Researcher: The target is Stage V sporulation protein S from Bacillus subtilis, and the binder is an antibody Fv, numbered sequentially along each chain.

Target: MEILKVSAKSSPNSVAGALAGVLRERGAAEIQAIGAGALNQAVKAVAIARGFVAPSGVDLICIPAFTDIQIDGEERTAIKLIVEPR

Starting design: VH: EVTLKESGPALVKPTQTLTLTCTFSGFSLSTPKMGVGWIRQPPGKALEWLANIDSDDDKDYNPSLKNRLTISKDTSKNQVVLTMTNMDPVDTATYYCARRTPKGGDVWGQGTMVTVSS VL: DIQMTQSPSSLSASVGDRVTITCLASEDVQNIFAWYQQKPGKAPKLLIYAASSLESGVPSRFSGSGSGTDYTLTISSLQPEDFATYYCQQGFYLSVTFGGGTKVEIK

Modelled complex:
């Protein structure tokens, strides 16, 4: 499962395109976001991807969870979004 | 079939304000996930992104030009308008509008040449 | 504020050659990356999005690869109609950045 790291400055449209690519190749994807701004962009990207892949008969679900990640040798708590077909 | 067409003046004098209109068909900005962007290209030079506007009225501007740019849409007319103030000869370029989707700029207009000179 | 360094700025090659064009981003753009083709007097055309996904109608001789900061466009067997300028573009940030372009000339 490929991980997409999203920031508050990320483009939801473009992240949705990358997300759709990962879903086609791997069948599921994970998005990681730290903070409210990044999470907003991540959720928007999932919503856009749902519309983008719907003509192919794919119906995406999104499952949020906490996860710990390493940034510069320090452990940080992030939100991960697990995205997969229903 | 998706098409976009740029319209506006071919010649603008320095310090004047440029107004460009993108008229499009085959899609609507009332549809989620759709957007329109503006890109310019000076003669013989690289592409430069100017601004985007999305169906939910989110707007983004090139940071180096944001003081000079305003983007807006009229969804009922299938139009997007770009305004650029204080034009200078260095702004001479072909100006394009393009549909923006999760793929990026997937359909482009033919472009319109804008010359800025006295 | 991502800078894109595209190389080479120009190249000459023969029909049938394998051509590679590289683009280095100043930051990790996580495959949120596109390639465009532009022929003289025409608007750019999307070739590759999401680093490696081929746009509909684009010949299979075009491919994209790379990750992180390093991205490559490959034309496996150059054809006469591939004479054009190619641009990379990052879309990771809301502010979009294009590379400087690579002009491909046929010998």
């Amino acid at each position: 499962m490929e991980i997409l790291k999203v920031s508050a400055k990320s483009s939801p449209n473009s992240v949705a395109g990358a997300l759709a690519g990962v879903l086609r190749e791997r069948g599921a994807a994970e998005i990681q976001a730290i903070g409210a701004g990044a999470l907003n962009q991540a959720v928007k990207a999932v919503a856009i991807a749902r519309g983008f892949v719907a003509p192919s008969g794919v119906d995406l679900i999104c499952i949020p969870a906490f996860t710990d990640i390493q940034i510069d040798g320090e452990e940080r708590t992030a939100i991960k979004l697990i995205v997969e077909p229903r | 079939e998706v098409t976009l067409k740029e319209s506006g003046p071919a010649l603008v004098k320095p310090t004047q304000t440029l107004t460009l209109t993108c008229t499009f068909s085959g899609f609507s900005l009332s549809t989620p996930k759709m957007g329109v962007g503006w890109i310019r290209q000076p003669p013989g030079k690289a592409l430069e992104w100017l601004a985007n506007i999305d169906s939910d009225d989110d707007k983004d501007y090139n940071p180096s030009l944001k003081n000079r740019l305003t983007i807006s849409k009229d969804t009922s007319k299938n139009q997007v308008v770009l305004t650029m103030t204080n034009m200078d000869p260095v702004d001479t370029a072909t100006y394009y509008c393009a549909r923006r989707t999760p793929k990026g700029g997937d359909v482009w207009g033919q472009g319109t040449m804008v010359t800025v000179s006295s | 504020d991502i800078q894109m360094t595209q190389s080479p700025s120009s190249l000459s090659a023969s029909v049938g050659d394998r051509v590679t064009i590289t683009c280095l981003a100043s930051e990790d753009v996580q495959n949120i990356f596109a390639w465009y083709q532009q022929k003289p007097g025409k608007a750019p055309k999307l070739l590759i999005y999401a680093a490696s996904s081929l746009e509909s109608g684009v010949p299979s001789r075009f491919s994209g690869s790379g990750s992180g900061t390093d991205y490559t466009l490959t034309i496996s067997s150059l054809q006469p109609e591939d004479f054009a300028t190619y641009y990379c573009q990052q879309g990771f940030y809301l502010s979009v950045t294009f590379g400087g372009g690579t002009k491909v000339e046929i010998k």

How does this design sit?

Modeller: All structures and outcomes here come from computational prediction, with nothing measured in a lab. I mark binder residues VH or VL; the rest are the target's.

In CDR-L1, VL Gln30 hydrogen bonds to the backbone of strand residue Lys5, and VL Ile32 rests against helical Ser14, Val15 and Ala18. In CDR-L3, the backbones of VL Gly91, VL Phe92 and VL Leu94 hydrogen bond to Ser14, Ser11 and Lys9, respectively. VH Lys33 and VH Pro102 meet Phe52, while VH Asp58 forms a salt bridge with Lys44.

Researcher: Would VL Tyr93Asp likely compromise the binder's hold?

Modeller: Unlikely; the predicted hold tightens slightly. This CDR-L3 tyrosine lies against Lys9 in a target loop, whereas aspartate only grazes it, and VL Gln30 gains contact with Leu4. A negative charge may suit the nearby lysine, though no salt bridge appears here. This variant becomes the parent sequence, the best so far, on which the next round builds.

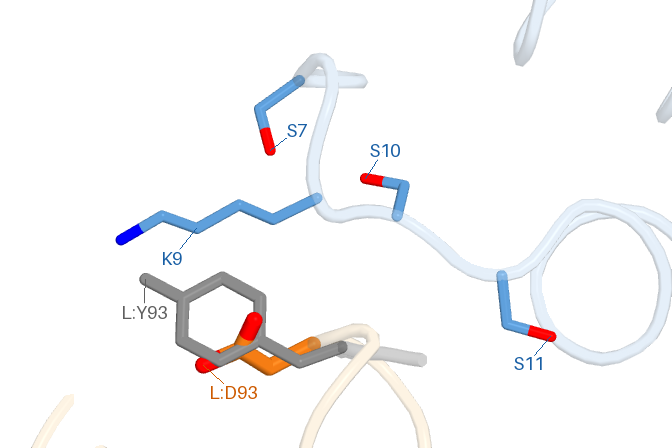
VL Tyr93Asp, with the old side chain gray, the new one orange, and target Ser7, Lys9, Ser10 and Ser11 blue. Only one of the repeated predictions is pictured each time, with dashes for its possible hydrogen bonds; the text follows the consensus of the predictions, so the two can differ.

Researcher: Is it a worse binder than the parent sequence after VL Gln30Glu?

Modeller: Yes, it is predicted to bind worse. Glutamine touches Leu4 and Lys5 and bonds to the Lys5 backbone; with glutamate, the binder has no reliable placement. The shapes are similar, so losing the amide's hydrogen bond donor or adding a charge may be responsible.

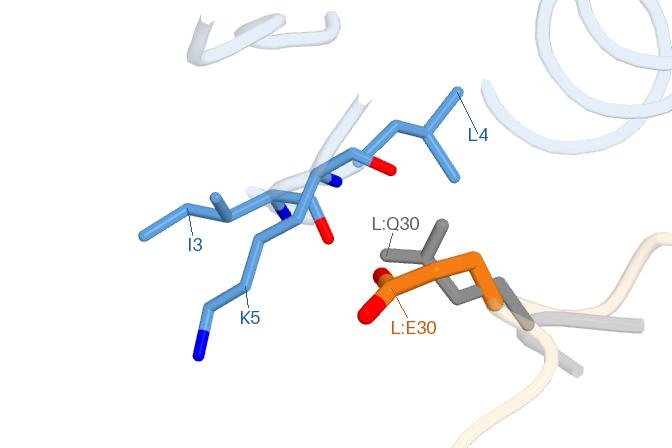
VL Gln30Glu beside target Ile3, Leu4 and Lys5.

Researcher: In what direction, if any, would VH Lys103Ser/VL Gln30His/VL Ile32Val move binding?

Modeller: Predicted binding stays about level. The serine, in CDR-H3, gives up lysine's contact with Phe52, the histidine keeps only Leu4, and the valine only Ser14. The binder shifts, taking VH Pro102 off Ala16 and Phe52 while bringing VH Lys33 onto Phe52 and VL Phe92 onto Val15. Those gains may offset the losses. The parent sequence stays.

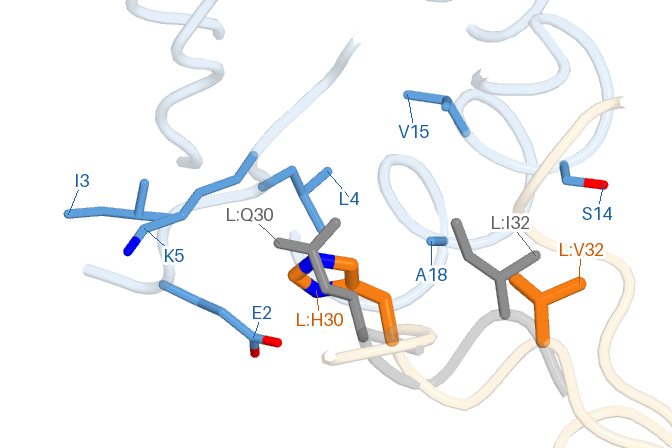
VL Gln30His/VL Ile32Val near target Leu4, Lys5, Ser14, Val15 and Ala18.

Researcher: Would VL Asp93Met likely compromise the hold?

Modeller: Yes, the modelled hold weakens. Methionine lies more fully against Lys9 than aspartate does, and VL Phe92 reaches Ser10, but VL Ser53 loses its hydrogen bond to Arg24. Extra packing at Lys9 apparently does not ensure a better interface.

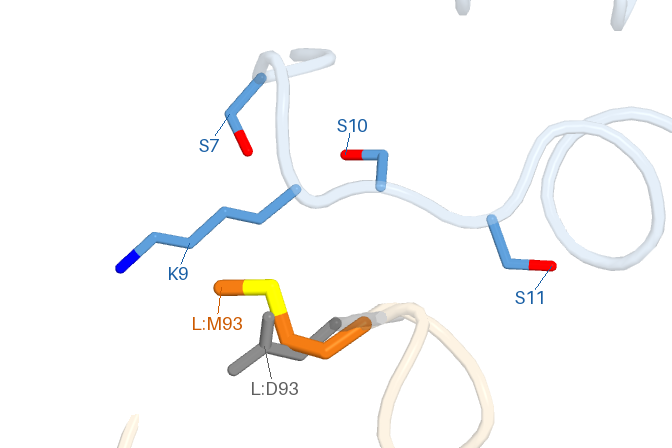
VL Asp93Met beside target Ser7, Lys9, Ser10 and Ser11.

Researcher: Does VL Asp93Trp make a worse binder than the parent sequence?

Modeller: No, it is expected to bind about the same. Tryptophan leans on Lys9, which aspartate only brushes, and VL Phe92 picks up Lys5. With a small acid and a large aromatic faring alike, neither charge nor size alone explains this position. Aspartate stays.

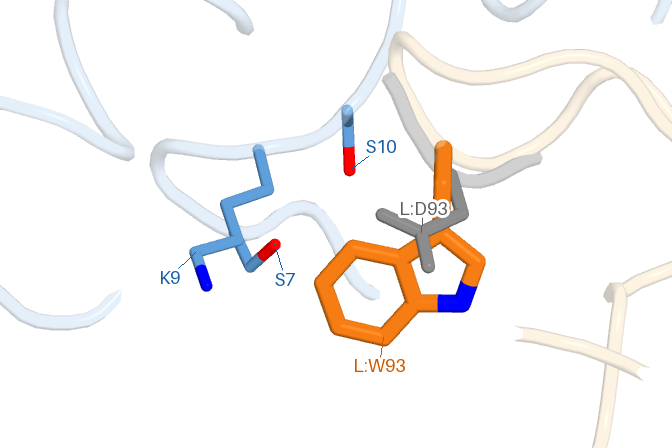
VL Asp93Trp beside target Ser7, Lys9 and Ser10.

Researcher: Which way, if any, would VL Gln30Trp move binding?

Modeller: Sharply downward, in the prediction. Glutamine's fit against Leu4 and Lys5 gives way to a complex too uncertain to read. A bulky indole may be unable to reproduce the amide's bond to that strand.

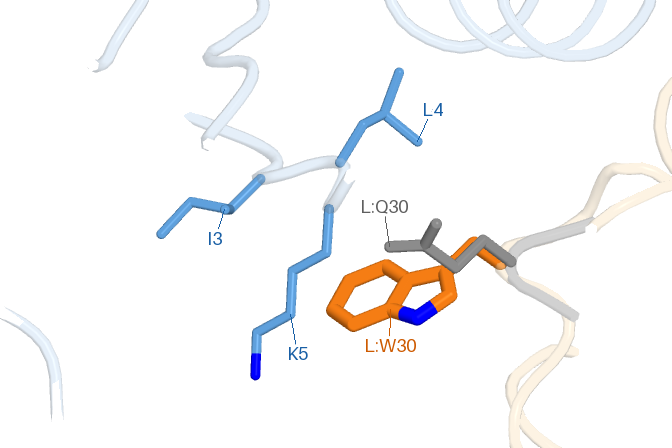
VL Gln30Trp beside target Ile3, Leu4 and Lys5.

Researcher: Would VH Arg100Gln likely loosen the hold?

Modeller: Unlikely; the computed hold is slightly tighter. The substitution removes a positive charge from CDR-H3, but both residues merely skim Asn13, so the contacts do not explain the gain. It enters the parent sequence.

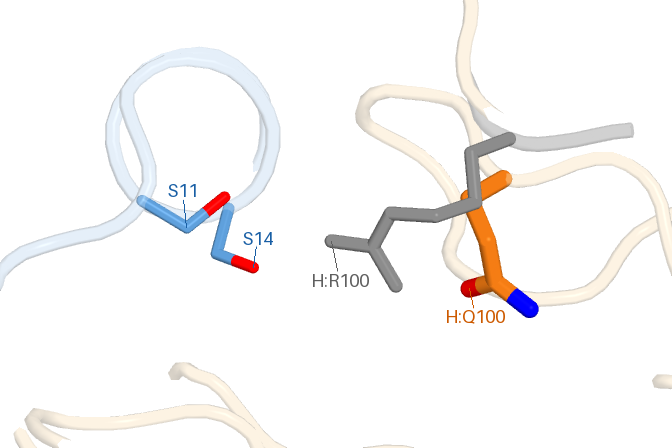
VH Arg100Gln near target Ser11 and Ser14.

Researcher: Is the binder worse after VL Ile32Val alone?

Modeller: Yes, predicted binding is worse. Isoleucine spans Ser14, Val15 and Ala18, while valine, one carbon smaller, reaches only Ser14. New VH hydrogen bonds form to Gly51 and Asn13, but VH Asp56 loses a salt bridge to Lys44. Reduced coverage of the helix is a plausible cost, perhaps masked earlier by the accompanying substitutions.

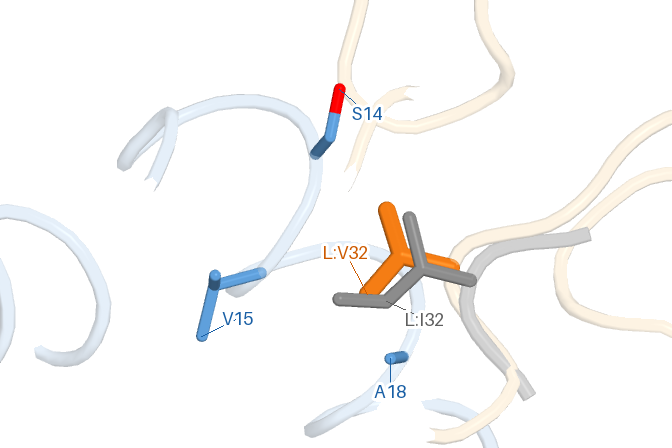
VL Ile32Val beside target Ser14, Val15 and Ala18.

Researcher: In what direction, if any, would VL Gln30Trp/VL Ile32Asn/VL Ala50Gln move binding?

Modeller: Far downward, as modelled. The original residues touch the Leu4 and Lys5 strand, cover the helix around Val15 and, from CDR-L2, graze Gly17 and Ala18. The variant finds no dependable position. The tryptophan is very damaging on its own, so the other two substitutions cannot be judged separately.

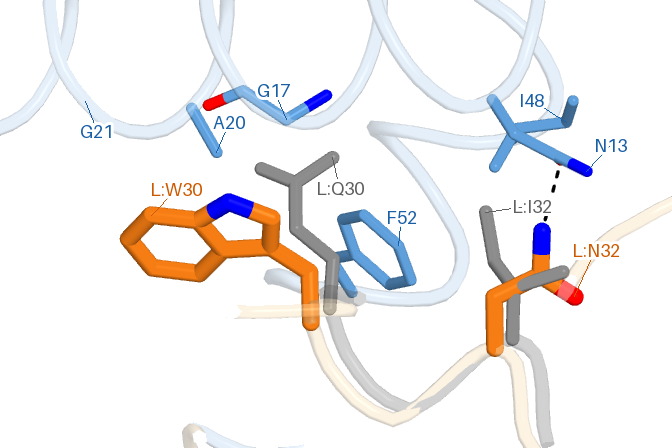
VL Gln30Trp/VL Ile32Asn, with the old binder laid onto the new pose, near target Asn13, Gly17, Ile48 and Phe52.

Researcher: Would VL Ile32His likely compromise the hold?

Modeller: Unlikely; the predicted hold is about the same. Histidine loses Ala18 but still covers Ser14 and Val15, and hydrogen bonds to both. Elsewhere, bonds to Arg24 and Ser11 appear, while the VH Asp56 salt bridge goes. A polar ring seems acceptable if it reaches as far as Val15. The parent sequence keeps isoleucine.

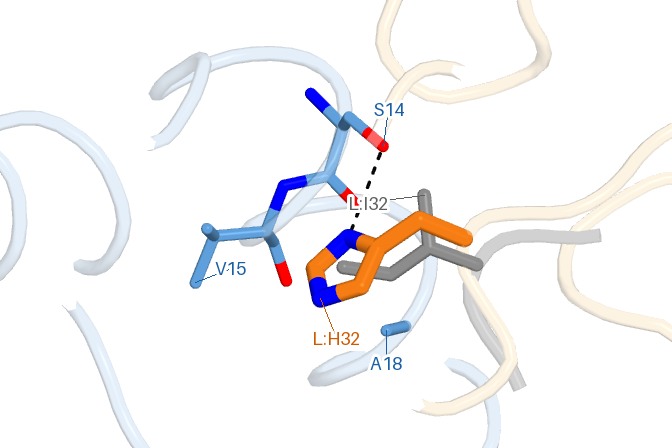
VL Ile32His beside target Ser14, Val15 and Ala18.

Researcher: Is it a worse binder after VH Lys103Met?

Modeller: Yes, it is predicted to bind far worse. Lysine lies against Phe52, but the methionine variant has no trustworthy binding arrangement. Methionine ordinarily suits an aromatic neighbour, and the contacts leave this large drop unexplained.

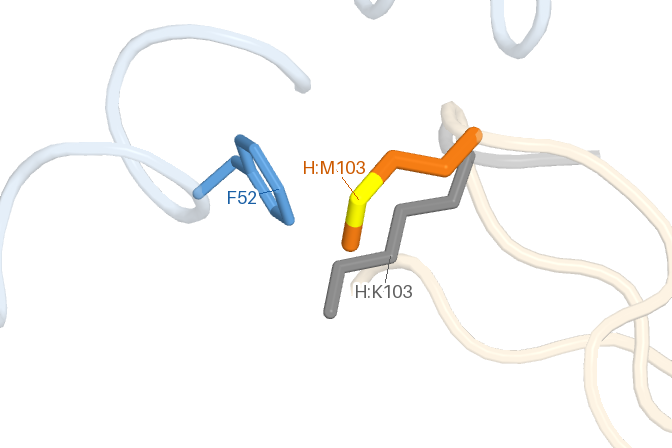
VH Lys103Met beside target Phe52.

Researcher: Which way, if any, would VH Gln100Arg/VH Lys103Leu/VL Gly91His move binding?

Modeller: Strongly upward, by prediction. Leucine keeps the Phe52 contact and adds Gly17, where the lack of a side chain leaves helix surface open to a nonpolar group. Histidine packs against Ser14, which glycine hardly touches in the parent sequence, and bonds to it through both backbone and side chain. The restored arginine just brushes Ser14.

Nearby, VH Pro102 trades Ala16 for Asn13 and VL Phe92 engages Ser10 and Ser11, although polar links to Lys44 and Arg24 are lost. No single substitution can take the credit, and all three carry forward.

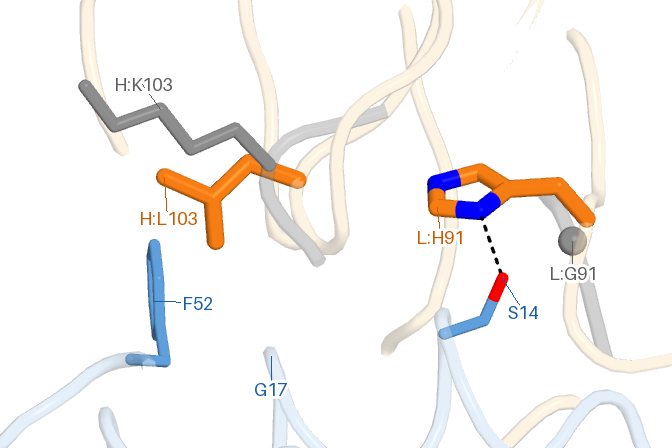
VL Gly91His/VH Lys103Leu with target Ser14, Gly17 and Phe52.

Researcher: Would VH Lys33Asn/VH Pro102Ile/VL Leu94Tyr likely compromise the hold?

Modeller: Yes, the expected hold is far weaker. In the parent sequence, the lysine touches Ile48, the proline meets Asn13 and Phe52, and the leucine lines the loop from Lys9 to Ser11. The variant cannot be placed with confidence. Losing proline's rigidity or crowding the loop with tyrosine could contribute, but this round cannot separate them.

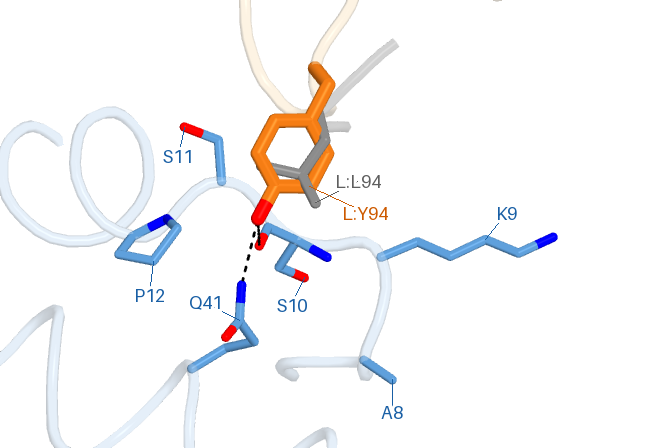
VL Leu94Tyr near target Ala8 through Pro12 and Gln41.

Researcher: Is the binder worse after VH Pro102Tyr/VH Leu103Ile/VL Asp93Phe?

Modeller: Yes, computed binding is worse. Tyrosine takes over Gly17 and Phe52 but drops proline's Asn13 contact, and isoleucine has no stable partner. Phenylalanine still touches Lys9, without the salt bridge that aspartate makes in the current parent sequence. Either the rearranged CDR-H3 packing or the missing charge could matter.

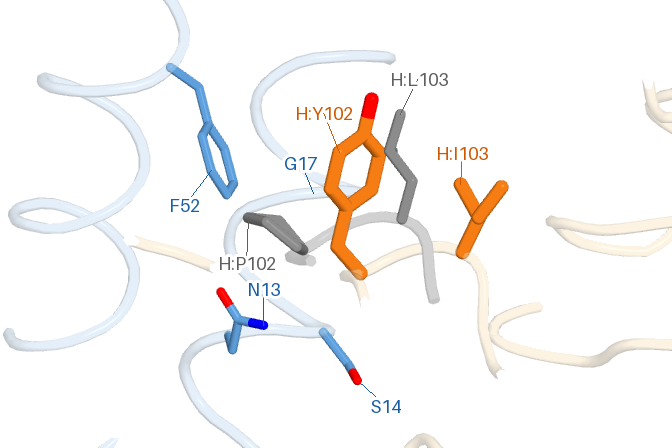
VH Pro102Tyr/VH Leu103Ile near target Asn13, Ser14, Gly17 and Phe52.

Researcher: In what direction, if any, would VH Lys33Leu move binding?

Modeller: Neither way; modelled binding stays about where it is. At this CDR-H1 position, lysine touches Ile48, while leucine also reaches Gly51 and Phe52 and bonds through its backbone to Asn13. VH Asp56 and VH Arg100 gain polar contacts too. It is unclear why these additions bring no benefit, and the parent sequence stands.

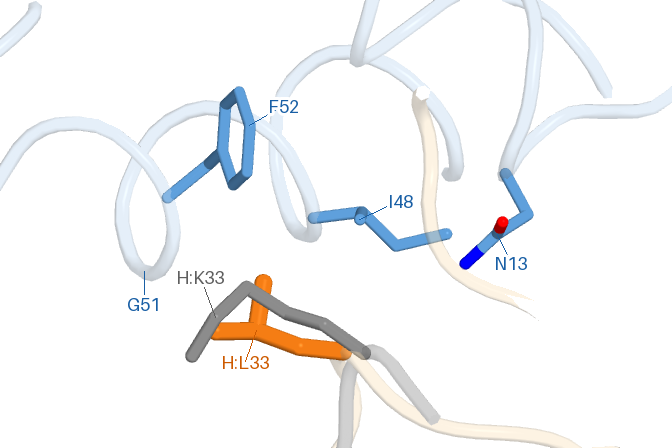
VH Lys33Leu among target Asn13, Ile48, Gly51 and Phe52.

Researcher: Would VH Lys33Thr/VH Pro102Asn/VL His91Ser likely weaken the hold?

Modeller: Yes, severely, according to the prediction. The substitutions replace residues touching Ile48, Asn13, Phe52 and Ser14, and no convincing complex emerges. Small polar side chains may cover these surfaces poorly, though their individual effects are unknown.

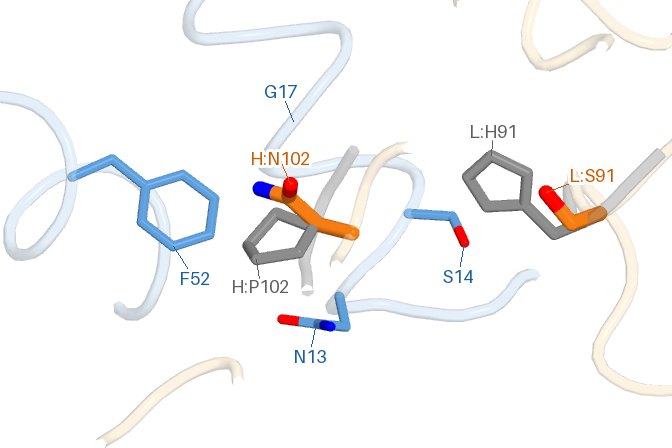
VH Pro102Asn/VL His91Ser near target Asn13, Ser14, Gly17 and Phe52.

Researcher: Does VL Ile32Val make the current parent sequence a worse binder?

Modeller: Yes, it is again predicted to bind worse. Valine keeps Ser14 and loses Val15 and Ala18, while VL packing on Lys5 and Ser10 also slips. New hydrogen bonds from VH Arg100 to Ser11 and Ser14 apparently do not compensate. The repeat supports the idea that reach matters here.

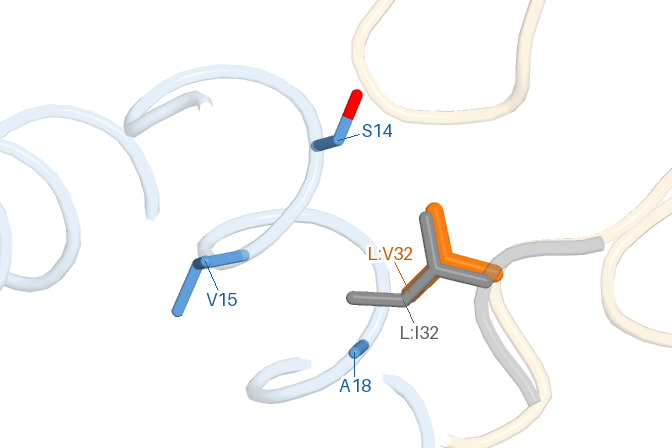
VL Ile32Val with target Ser14, Val15 and Ala18.

Researcher: Which way, if any, would VH Lys33Gly move binding?

Modeller: Upward, in the prediction. Glycine gives up lysine's contact with Ile48 and makes a backbone hydrogen bond to Asn13. Leucine makes that bond too without improving, so the bond alone is an insufficient explanation. Glycine's small size or backbone freedom may let the loop settle with less strain. The substitution is kept.

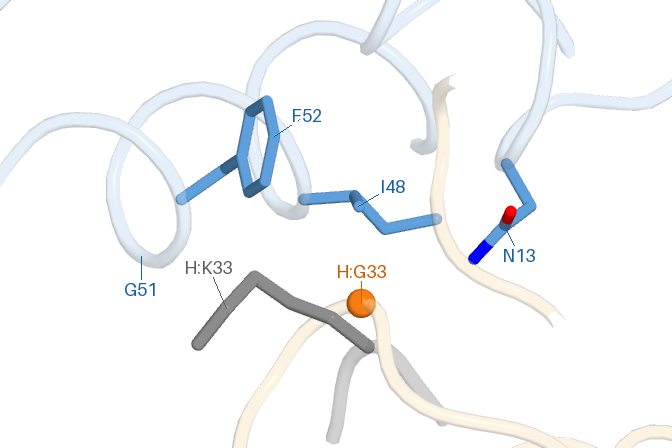
VH Lys33Gly among target Asn13, Ile48, Gly51 and Phe52.

Researcher: Which design ranks best overall?

Modeller: The one carrying VH Lys33Gly/VH Lys103Leu/VL Gly91His/VL Tyr93Asp. It has a confidently modelled interface and is predicted to bind far better than the starting design.

Final design: VH: EVTLKESGPALVKPTQTLTLTCTFSGFSLSTPGMGVGWIRQPPGKALEWLANIDSDDDKDYNPSLKNRLTISKDTSKNQVVLTMTNMDPVDTATYYCARRTPLGGDVWGQGTMVTVSS VL: DIQMTQSPSSLSASVGDRVTITCLASEDVQNIFAWYQQKPGKAPKLLIYAASSLESGVPSRFSGSGSGTDYTLTISSLQPEDFATYYCQQHFDLSVTFGGGTKVEIK

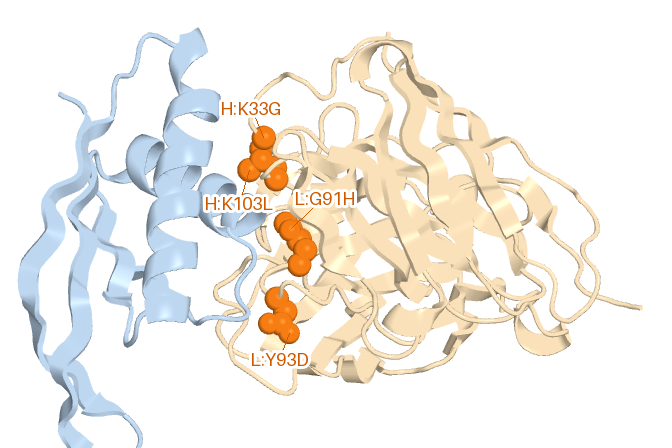
The final complex, with the target pale blue, the binder pale orange, and side chains that differ from the start as orange spheres.

Researcher: What does this target want from a binder?

Modeller: The predictions favor close coverage of the helix from Asn13 to Ala18. That means enough reach at VL 32 to meet Val15, from isoleucine or histidine, and the combination of VL His91 bonding to Ser14 with VH Leu103 against Gly17 and Phe52. VH Pro102 packs alongside, and glycine does best at VH 33, offering its backbone to Asn13.

Around that core, they favor the neutral amide of VL Gln30 at the Lys5 backbone, backbone bonds from VL Phe92 and VL Leu94 to the target loop, and acidic partners for the lysines: VL Glu27 for Lys9 and VH Asp58 for Lys44. VL 93 accepts aspartate or tryptophan.

They disfavor glutamate or tryptophan at VL 30, valine alone at VL 32, and methionine at VL 93 or VH 103. Every variant replacing VH Pro102 also fares worse, though always with other substitutions present, so keeping that proline is the cautious choice.